# Reading a Binder Interface: An Antibody Against a Rieske Domain Protein

The target is a Rieske domain-containing protein from a Chloroflexota bacterium, and the binder is an antibody Fv with one heavy-chain and one light-chain variable domain.

Target sequence: MATRVAGRESAWDDRWPATFDQSLDWASGDFVEVAAVEDVEDGTLRAIEVDGQSLVLGNVDGKLYAVSGLCSHLGSKLALGSLHGPTLTCFAHLWTYDIRTGEPVWPPMARVAPGYRLRSHPVRIEGGKIWVSRRPGRRGLN

Starting design: VH: EVQLQQPGPVLVKPGPSVKISCKASGFTLDNSVVHWVKQSHGKSLEWIGLVDTYLDMAYYNQQFKGKATLTVDTSSSTAYMDLNSLTSEDSAVYYCTRSGDYEKFEYVWGTGTTVTVSS VL: QIVLTQSPALMAASPGEKVTITCSVSSSDKYVLIHWYQQKSETSPKPWIYGANKLQSGVPVRFSGSGSGTSYSLTISSMEAEDAATYYCQQVGHDPWTFGGGTKLEIK

Folding the sequences together gives this model.
């Protein structure tokens, strides 16, 4: 997302590292094939691993999202949880996230602290295959 | 073998407070989330709030803020709910419940405590 | 707040009958996670179905859960006397967590 919020021009740029790399280059091998599109049905979750990182892939109305595979509360496997629309719920203590962004939805205290957001990895579909970035994207850009 | 033990029925007068215990046996309340639920006679269940002992915080349903205070003493593996300013509307069965093991879905419910606030 | 409306509030079934209990969610633009509880007289609620359609350990396979969006159900494929109880749905994920009004299921 290149468009700045009106009247808040510096907010996005100031929160990124000085060496932020906006080029997630297909040609550079930044993406890893993880599954065929038909293998991840709407409303389902799939555990995946990319470069030793535990991730969970979810299908929300035909669009695929990938976030950290371990709950930010106590490390439960999120692929064993539930997905209802974009809402990803951990089975253990019912911590809840928006899978599209990794943002905590519940409990409210998790929303105000920065350490509980799940990392979100860009996802691309090409040739009937699902490709997931080795690196997390910018907040909200999946 | 795992249990959440609550006291039996209590009869109290309007005005003061009551403190209800919820003692874990067969497990500890370290790194746990303990919820409290109210069941009024002839009515459904109402969620009161929770204590998260990993984060060391309590969180309340807005309807119960100021009415209930939730704590956990992890050294005794006992959760507590303190109800203040008692009225007849506080008469109910109160349950504690511990949510989940991080590896499988598992809820343990307390035995329930009937609170009767007499006129 | 999310209001859960259960229907019917009271019903009876003979052994062997199919039973369906419904839970309607008051808002279509909210995504909820639905749990079901069984409560028998003078006992604590027992977790029964979680995540709308997953059976708690020890729950007989004649029970199933289904639904999405604003409409959820608990189904007993063949009623047995031991299934007589009050069933509650619960939504989680939206503050405050709320319960349905219950469905009392009796055996004929």
């Amino acid at each position: 997302m290149a468009t700045r919020v009106a009247g808040r021009e510096s907010a996005w740029d100031d929160r990124w590292p000085a060496t932020f790399d906006q080029s997630l280059d297909w040609a550079s091998g930044d993406f890893v094939e993880v599954a065929a599109v038909e293998d991840v049905e709407d409303g389902t979750l799939r555990a995946i691993e990319v470069d030793g990182q535990s991730l969970v892939l979810g299908n929300v109305d035909g669009k695929l999202y990938a976030v950290s595979g371990l709950c930010s509360h106590l490390g439960s496997k999120l692929a064993l949880g539930s997905l209802h629309g974009p809402t990803l719920t951990c089975f253990a203590h019912l911590w809840t996230y928006d899978i599209r962004t990794g943002e905590p939805v519940w409990p409210p205290m998790a929303r105000v602290a920065p350490g509980y957001r799940l990392r979100s990895h860009p996802v691309r579909i090409e040739g009937g295959k699902i490709w997931v970035s080795r690196r997390p994207g910018r907040r909200g850009l999946n | 073998e795992v249990q959440l033990q609550q006291p039996g029925p209590v009869l109290v007068k309007p005005g003061p407070s009551v403190k209800i215990s919820c003692k874990a046996s067969g497990f500890t309340l370290d790194n746990s989330v303990v919820h409290w639920v109210k069941q009024s006679h002839g009515k459904s269940l109402e969620w009161i709030g929770l204590v998260d002992t990993y984060l060391d915080m309590a969180y309340y349903n807005q309807q119960f803020k100021g009415k209930a205070t939730l704590t956990v003493d992890t050294s005794s593996s006992t959760a507590y709910m303190d109800l203040n300013s008692l009225t007849s509307e506080d008469s109910a069965v109160y349950y504690c419940t511990r949510s989940g093991d991080y590896e499988k879905f598992e809820y343990v419910w307390g035995t329930g405590t009937t609170v009767t606030v007499s006129s | 707040q999310i209001v859960l409306t259960q229907s019917p509030a009271l019903m009876a079934a003979s052994p062997g009958e199919k039973v369906t209990i419904t839970c309607s969610v008051s808002s279509s633009d909210k995504y909820v996670l639905i749990h079901w509880y069984q409560q028998k007289s003078e006992t604590s609620p027992k977790p029964w179905i979680y995540g709308a359609n997953k059976l708690q350990s020890g729950v007989p396979v004649r029970f199933s859960g289904s639904g999405s969006g604003t409409s959820y159900s608990l189904t007993i494929s063949s009623m047995e006397a031991e299934d007589a109880a009050t069933y509650y749905c619960q939504q989680v994920g939206h503050d405050p967590w709320t319960f349905g009004g219950g469905t009392k299921l009796e055996i004929k």

Rieske domains typically hold an iron-sulfur cluster. The site studied here is largely greasy, with Leu74, Phe91, Leu94, Trp95, Trp106, Pro108 and Met109 exposed among polar residues such as His73, His84 and Thr89. In the starting model, the heavy chain covers the stretch from His73 to Met109, while the light chain reaches His84, Pro86, Thr89 and Leu94. Binder residues are numbered sequentially along each chain.

Structures and outcomes alike are computed by a prediction model; no experiment confirms them. Each variant is compared with the working design, the best found so far.

## 1. CDR-H2, CDR-L1 and CDR-L3

Would heavy-chain L50M + light-chain V32N + light-chain W97L disrupt binding to the target?

Prediction: Yes, binding is disrupted, and the working design stays as it is. There, heavy-chain Leu50 rests against Trp106, light-chain Trp97 spans Leu94 and Trp106, and light-chain Val32 only grazes His84. The variant has no reliably placed pose, so its new contacts are unknown. Leucine's smaller, non-aromatic side chain may cover the two greasy residues less well than Trp97.

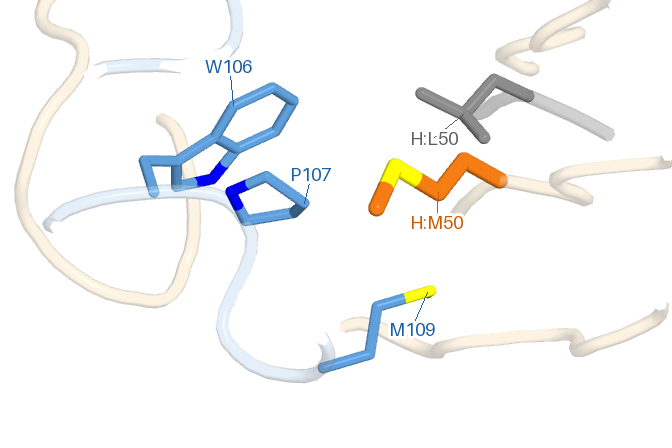
Heavy-chain L50M near target Trp106, Pro107 and Met109, with the old side chain gray, the new one orange and the target's residues blue. Each close-up shows one of several predicted models, with close polar atoms joined by dashes; some don't hold up in repeat predictions, and the text doesn't count them.

## 2. CDR-H3 and CDR-L3

I'm deciding whether to order the heavy-chain Y102R + light-chain W97E variant. Should I expect it to bind better or worse than the working design?

Prediction: Worse; binding is expected to drop, so the variant is set aside. Heavy-chain Tyr102 sits against Ser76 and light-chain Trp97 against Leu94 and Trp106. The model doesn't settle on where the replacements go. A plausible reason is that glutamate brings negative charge to a greasy spot that suits tryptophan.

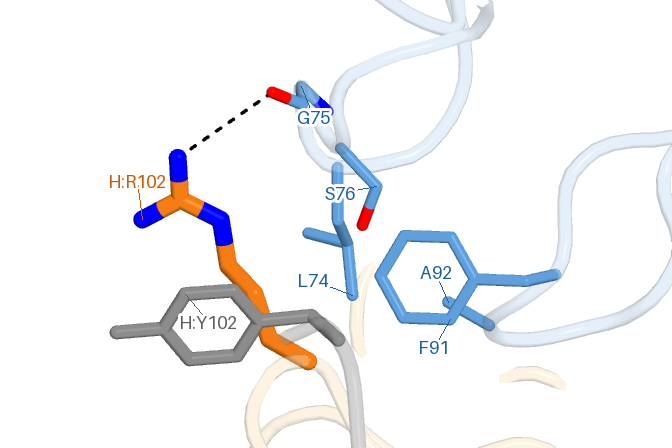
Heavy-chain Y102R near target Leu74, Gly75, Ser76, Phe91 and Ala92.

## 3. CDR-H2 and CDR-L1

Would ordering heavy-chain D52T + heavy-chain Y54F + light-chain Y31W give me a better binder than I have now?

Prediction: No, a much worse binder, and the working design is kept. Heavy-chain Asp52 hydrogen-bonds to His73, heavy-chain Tyr54 covers His73 and Leu74, and light-chain Tyr31 lies on Gly85 and Pro86. No trustworthy interface is modelled for the variant. Losing the acidic group of Asp52 beside His73 may contribute, but the three substitutions can't be separated.

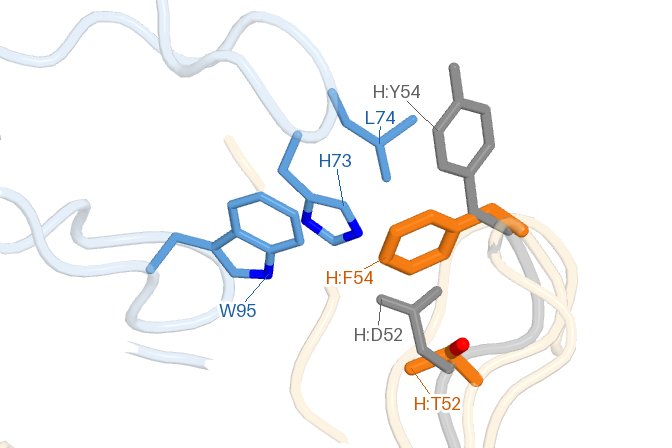
Heavy-chain Y54F and D52T near target His73, Leu74 and Trp95, with the variant laid onto the earlier design's pose.

## 4. CDR-H3 and CDR-L1

If heavy-chain G100V + light-chain Y31Q + light-chain L33Q were the only difference from the working design, would predicted binding remain the same?

Prediction: No, it would decrease sharply, and nothing is carried forward. Heavy-chain Gly100 shares a backbone-to-backbone hydrogen bond with Ala92. Light-chain Tyr31 touches Gly85 and Pro86, and Leu33 touches His84 and Thr89. The variant's pose is too uncertain to read. Both glutamines replace greasier side chains with polar ones, which may weaken the light-chain side.

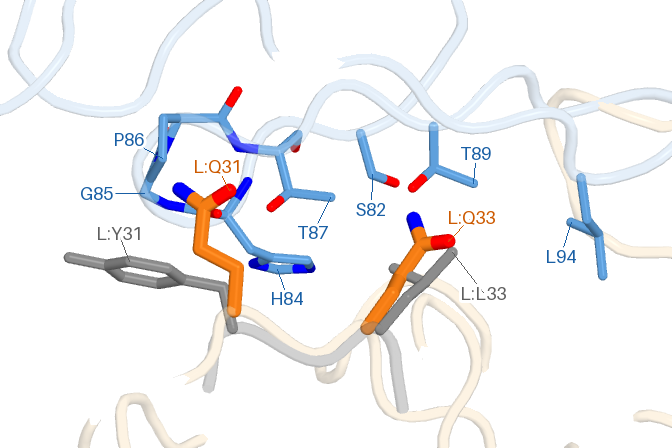
Light-chain Y31Q and L33Q near target Ser82, His84, Gly85, Pro86, Thr87, Thr89 and Leu94, with the variant laid onto the earlier design's pose.

## 5. CDR-H3 and CDR-L1

Is heavy-chain Y102T + light-chain L33P predicted to disrupt binding to the target?

Prediction: No, it is predicted to enhance binding by a large margin, and it becomes the working design. Heavy-chain Tyr102 gives up Ser76, and Thr102 only brushes Phe91. Light-chain Leu33 lies on His84 and Thr89; Pro33 lies on Thr87 and Thr89. Nearby, the backbone of light-chain Tyr31 gains a hydrogen bond to Thr87, and heavy-chain Phe105 moves from Phe91 to Leu94. Rigid proline may help hold CDR-L1 in place, though neither substitution is tested alone.

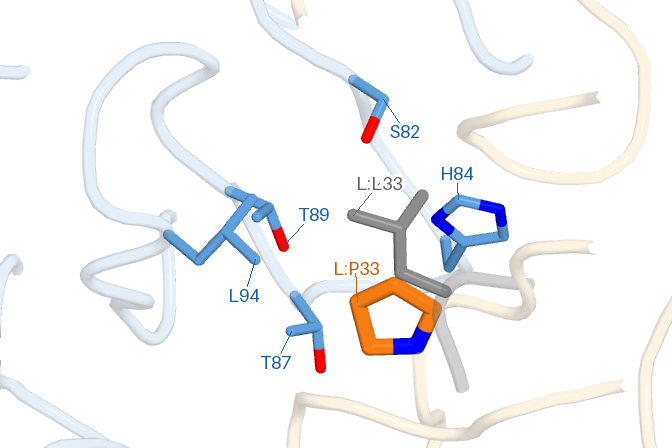
Light-chain L33P near target Ser82, His84, Thr87, Thr89 and Leu94.

## 6. CDR-H1, CDR-L1 and CDR-L3

I'm weighing an order for the heavy-chain V33Y + light-chain Y31P + light-chain D95S variant. Is it predicted to bind better or worse than the working design?

Prediction: Worse; binding drops heavily, and the working design is unchanged. Heavy-chain Val33 meets His93, light-chain Asp95 meets Pro108, and light-chain Tyr31 covers His84, Gly85 and Pro86 while its backbone bonds to Thr87. What replaces these contacts is unclear, as the model has no firm pose. Proline lacks tyrosine's aromatic ring, a likely loss at light-chain position 31.

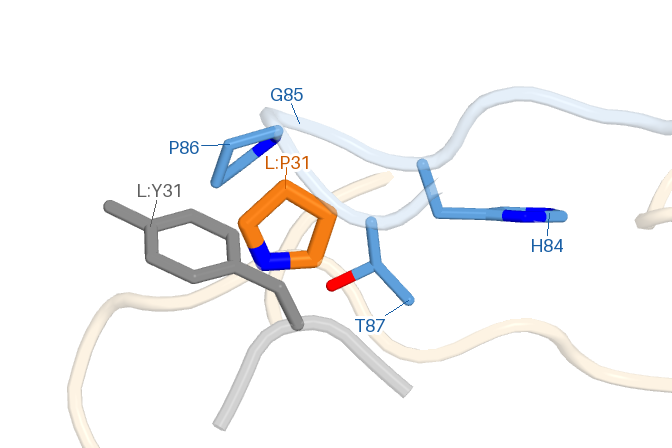
Light-chain Y31P near target His84, Gly85, Pro86 and Thr87, with the variant laid onto the earlier design's pose.

## 7. CDR-H2 and CDR-L2

Would ordering heavy-chain D52E + heavy-chain Y54L + light-chain G51T be expected to give me a better binder?

Prediction: No, a far worse one, and the variant is dropped. Heavy-chain Asp52 bonds to His73, heavy-chain Tyr54 touches Arg4, His73 and Leu74, and the backbone of light-chain Gly51 bonds to His84. The variant's own contacts can't be read with confidence. Glutamate keeps the negative charge but is longer than aspartate, so size may matter at position 52 as well as charge.

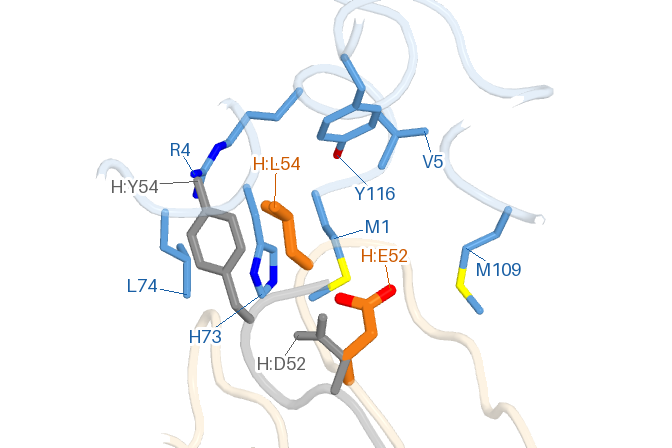
Heavy-chain Y54L and D52E near target Met1, Arg4, Val5, His73, Leu74, Met109 and Tyr116.

## 8. CDR-H2 and CDR-L1

If heavy-chain D52P + heavy-chain L55M + light-chain Y31E were the only change, would predicted binding hold steady?

Prediction: No, it would fall by a wide margin, and the working design remains. Heavy-chain Asp52 hydrogen-bonds to His73, heavy-chain Leu55 nestles among His73, Trp95 and Tyr116, and light-chain Tyr31 covers His84, Gly85 and Pro86. The new arrangement is unresolved. Proline cannot replace aspartate's charged, polar side chain, which may be part of the cost.

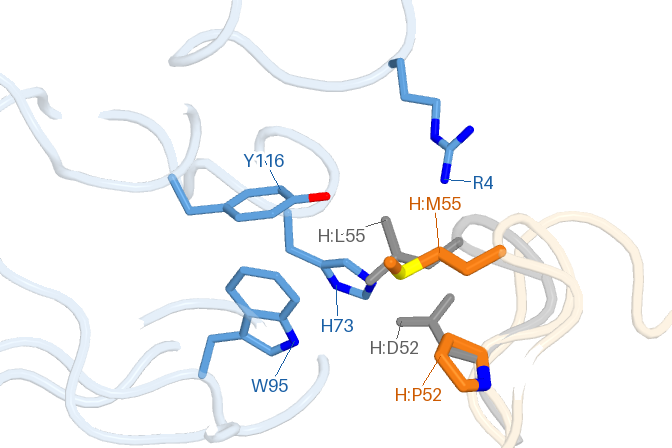
Heavy-chain L55M and D52P near target Arg4, His73, Trp95 and Tyr116, with the variant laid onto the earlier design's pose.

## 9. CDR-H3, CDR-L1 and CDR-L3

Would heavy-chain F105M + light-chain Y31Q + light-chain W97K be likely to disrupt binding to the target?

Prediction: Yes, binding is disrupted, and the variant isn't adopted. Heavy-chain Met105 touches Phe91 where Phe105 touched Leu94. Light-chain Gln31 keeps His84 but loses Gly85, Pro86 and the backbone bond to Thr87, while Lys97 merely skims Leu94 and Trp106. The whole pose shifts, blurring the comparison. Polar or charged side chains probably cover these light-chain spots less well than aromatic ones.

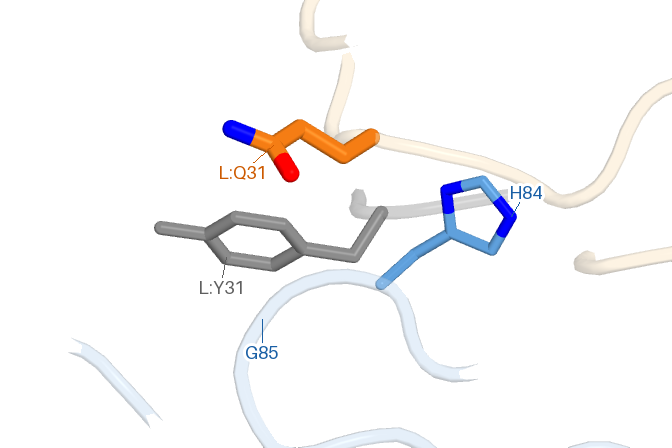
Light-chain Y31Q near target His84 and Gly85, with the old binder laid onto the new pose.

## 10. CDR-H3, CDR-L1 and CDR-L3

I'm deciding whether to order the heavy-chain F105I + light-chain Y31W + light-chain H94Y variant. Does the model expect better or worse binding than the working design?

Prediction: Better; binding improves, and this variant becomes the working design. Heavy-chain Ile105 touches Phe91 instead of Leu94. Light-chain Trp31 keeps every contact of Tyr31, including the backbone bond to Thr87. Light-chain Tyr94 reaches Val105, where His94 had no steady partner. The heavy-chain Asn31 backbone also gains a hydrogen bond to His93. Tyrosine's larger aromatic surface may help at position 94, but the credit remains shared.

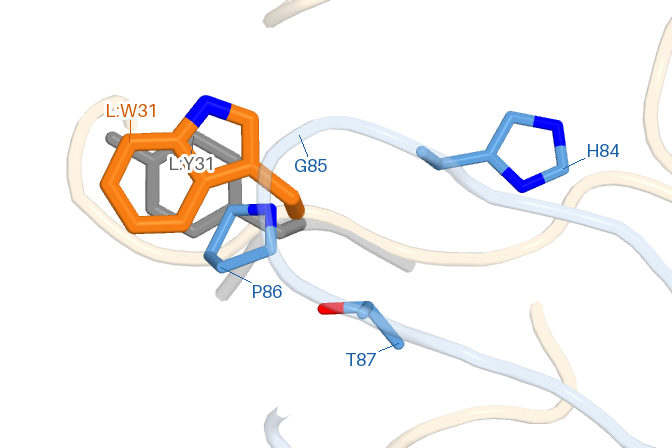
Light-chain Y31W near target His84, Gly85, Pro86 and Thr87.

## 11. CDR-L1 and CDR-L3

Would ordering light-chain W31Y + light-chain Y94H + light-chain W97F give me a better binder than I have now, as far as the model can tell?

Prediction: No, a worse binder, so the working design stands. Tyr31 retains all the listed contacts of Trp31. His94, however, loses Val105, and Phe97 touches Trp106 but no longer Leu94. Phenylalanine is aromatic but smaller than tryptophan, which may explain its narrower reach.

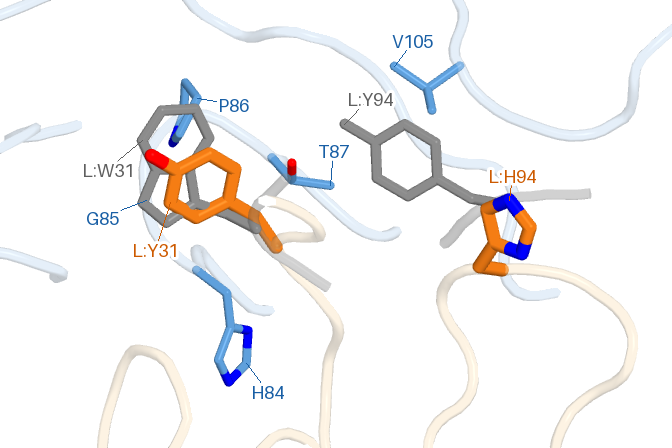
Light-chain W31Y and Y94H near target His84, Gly85, Pro86, Thr87 and Val105.

## 12. CDR-H1, CDR-H3 and CDR-L3

If heavy-chain N31L + heavy-chain K104L + light-chain D95E were the only difference from the working design, would binding be predicted to stay the same?

Prediction: No, it would decrease greatly, and the variant is left behind. Heavy-chain Leu31 still covers Leu74 but loses the backbone bond to His93. Heavy-chain position 104 grazes Phe91 either way. Light-chain Glu95 only skims Pro108, which Asp95 covers properly. These modest changes don't fully explain so large a drop.

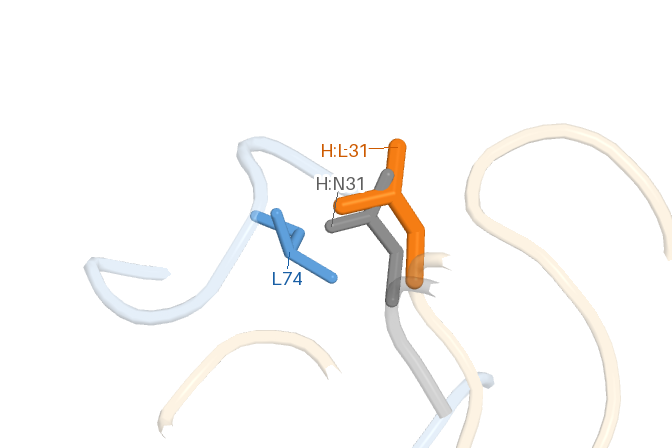
Heavy-chain N31L near target Leu74.

## 13. CDR-H1, CDR-H2 and CDR-L2

Does the model expect heavy-chain D30T + heavy-chain Y54H + light-chain A52V to disrupt binding to the target?

Prediction: No, it is expected to enhance binding, and it becomes the working design. Heavy-chain position 30 has no steady target contact before or after. Heavy-chain His54 keeps Leu74 but releases His73, and light-chain Val52 stays against His84. Light-chain Tyr72 gains a hydrogen bond to His84, and heavy-chain Tyr107 now also rests on Phe91. Valine's greater bulk may firm up the light-chain contact, though no substitution is isolated.

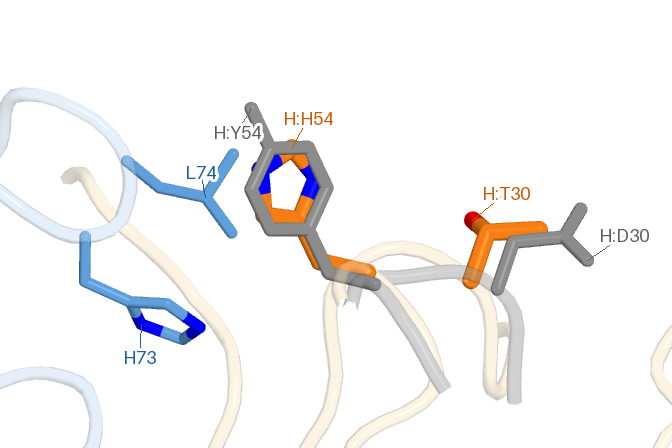
Heavy-chain Y54H and D30T near target His73 and Leu74.

## 14. CDR-H3, CDR-L1 and CDR-L2

I'm considering the heavy-chain D101L + light-chain W31R + light-chain G51Q variant. Is it predicted to beat the working design or fall short?

Prediction: It falls short; binding drops, and the working design is retained. Light-chain Arg31 holds His84 but loses Gly85, Pro86 and the backbone bond to Thr87. Light-chain Gln51 gains a hydrogen bond to the backbone of Leu80 and touches Gly81, while heavy-chain Leu101 makes only glancing contacts, as Asp101 did. Replacing an aromatic ring with a charged, flexible chain may outweigh the gain at position 51.

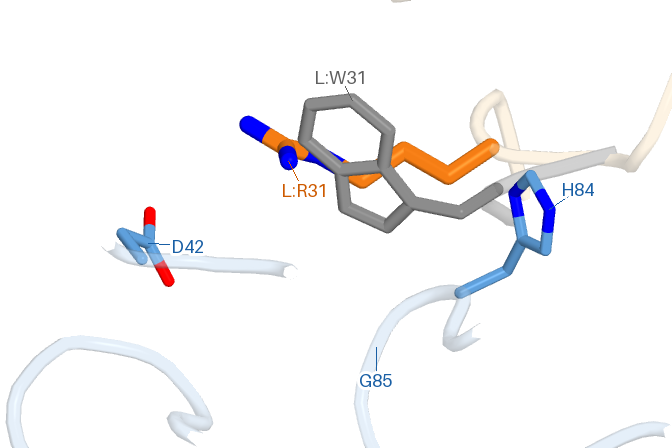
Light-chain W31R near target Asp42, His84 and Gly85, with the old binder laid onto the new pose.

## 15. CDR-H2 and CDR-H3

Would ordering heavy-chain L55Q + heavy-chain S99N + heavy-chain D101W give me a better binder, by the model's reckoning?

Prediction: No, a far worse binder, and nothing changes in the working design. Leu55 lies on Trp95, whereas Gln55 forms a hydrogen bond to Tyr116 instead. Asn99 and Trp101 make only light contacts, much like the residues they replace, and heavy-chain Tyr107 loses Phe91. Polar glutamine is probably a poorer match for greasy Trp95 than leucine is.

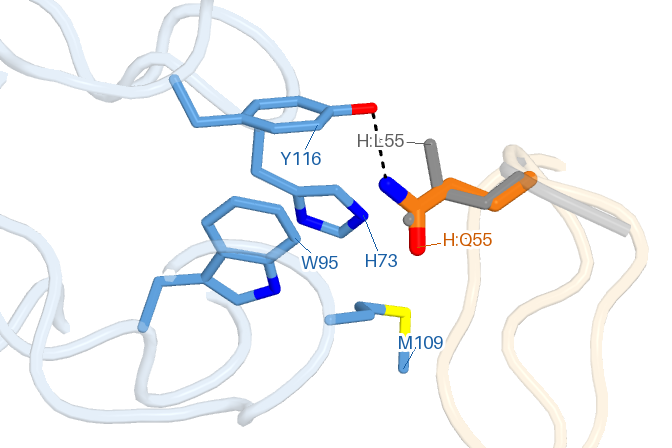
Heavy-chain L55Q near target His73, Trp95, Met109 and Tyr116.

## 16. CDR-H3 and CDR-L1

If heavy-chain T102Y + light-chain W31Y were the only difference from the working design, would predicted binding remain the same?

Prediction: No, it would decrease, and the variant is not carried forward. Heavy-chain Thr102 lightly touches Leu74, Ser76, Phe91, Ala92 and His93; Tyr102 grazes Phe91 alone. Light-chain Tyr31 keeps all the listed contacts of Trp31. Heavy-chain Tyr107 loses Phe91, and heavy-chain His35 loses Trp106. Tyrosine's bulk at position 102 may disturb its neighbors.

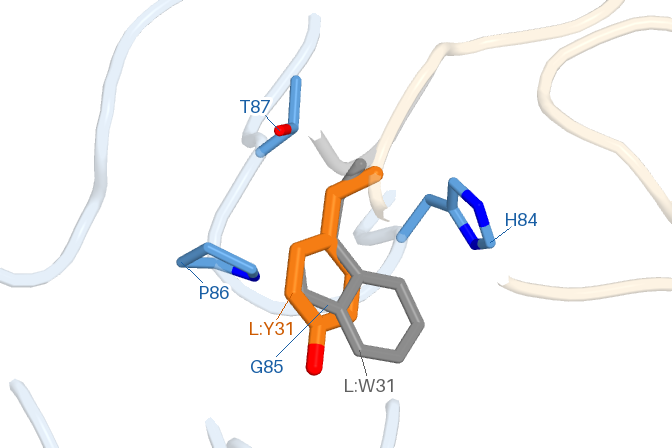
Light-chain W31Y near target His84, Gly85, Pro86 and Thr87.

## The best design and what this target wants

The best design overall is the variant from question 13, predicted to bind far better than the start. It combines heavy-chain D30T + Y54H + Y102T + F105I with light-chain Y31W + L33P + A52V + H94Y.

Final design: VH: EVQLQQPGPVLVKPGPSVKISCKASGFTLTNSVVHWVKQSHGKSLEWIGLVDTHLDMAYYNQQFKGKATLTVDTSSSTAYMDLNSLTSEDSAVYYCTRSGDTEKIEYVWGTGTTVTVSS VL: QIVLTQSPALMAASPGEKVTITCSVSSSDKWVPIHWYQQKSETSPKPWIYGVNKLQSGVPVRFSGSGSGTSYSLTISSMEAEDAATYYCQQVGYDPWTFGGGTKLEIK

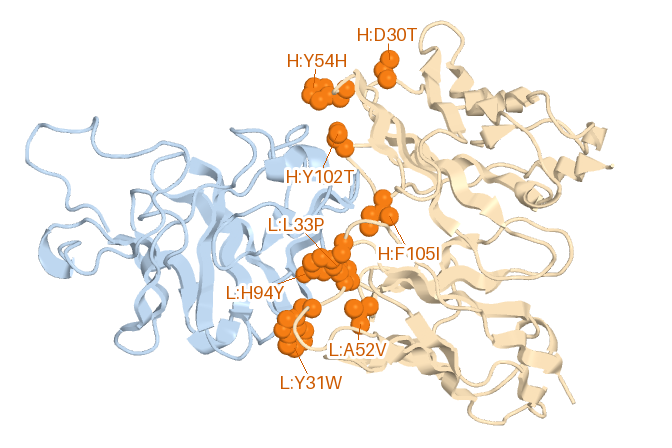
The whole final complex, with the target pale blue, the binder pale orange and the side chains that differ from the start shown as orange spheres.

The predictions favor an aromatic residue at light-chain position 31, beside His84, Gly85 and Pro86. Tryptophan appears in the best design, but tyrosine makes the same listed contacts, so its advantage is uncertain. Variants with glutamine, glutamate, arginine or proline there all do worse. Light-chain position 97 favors tryptophan against Leu94 and Trp106; every variant replacing it falls behind.

On the heavy chain, the safest choices are Asp52 facing His73 and Leu55 against Trp95. Threonine, glutamate and proline at 52 all appear in far worse variants, as do methionine and glutamine at 55. Position 102 seems to prefer small threonine to tyrosine or arginine, and isoleucine at 105 suits Phe91. Light-chain Pro33 and Tyr94 also belong to improved variants.

What to avoid, then, is polar or charged side chains over the greasy patches, and changes to Asp52. Because substitutions were always tested in groups, these are leads drawn from predictions, and single-substitution variants would be the way to separate them.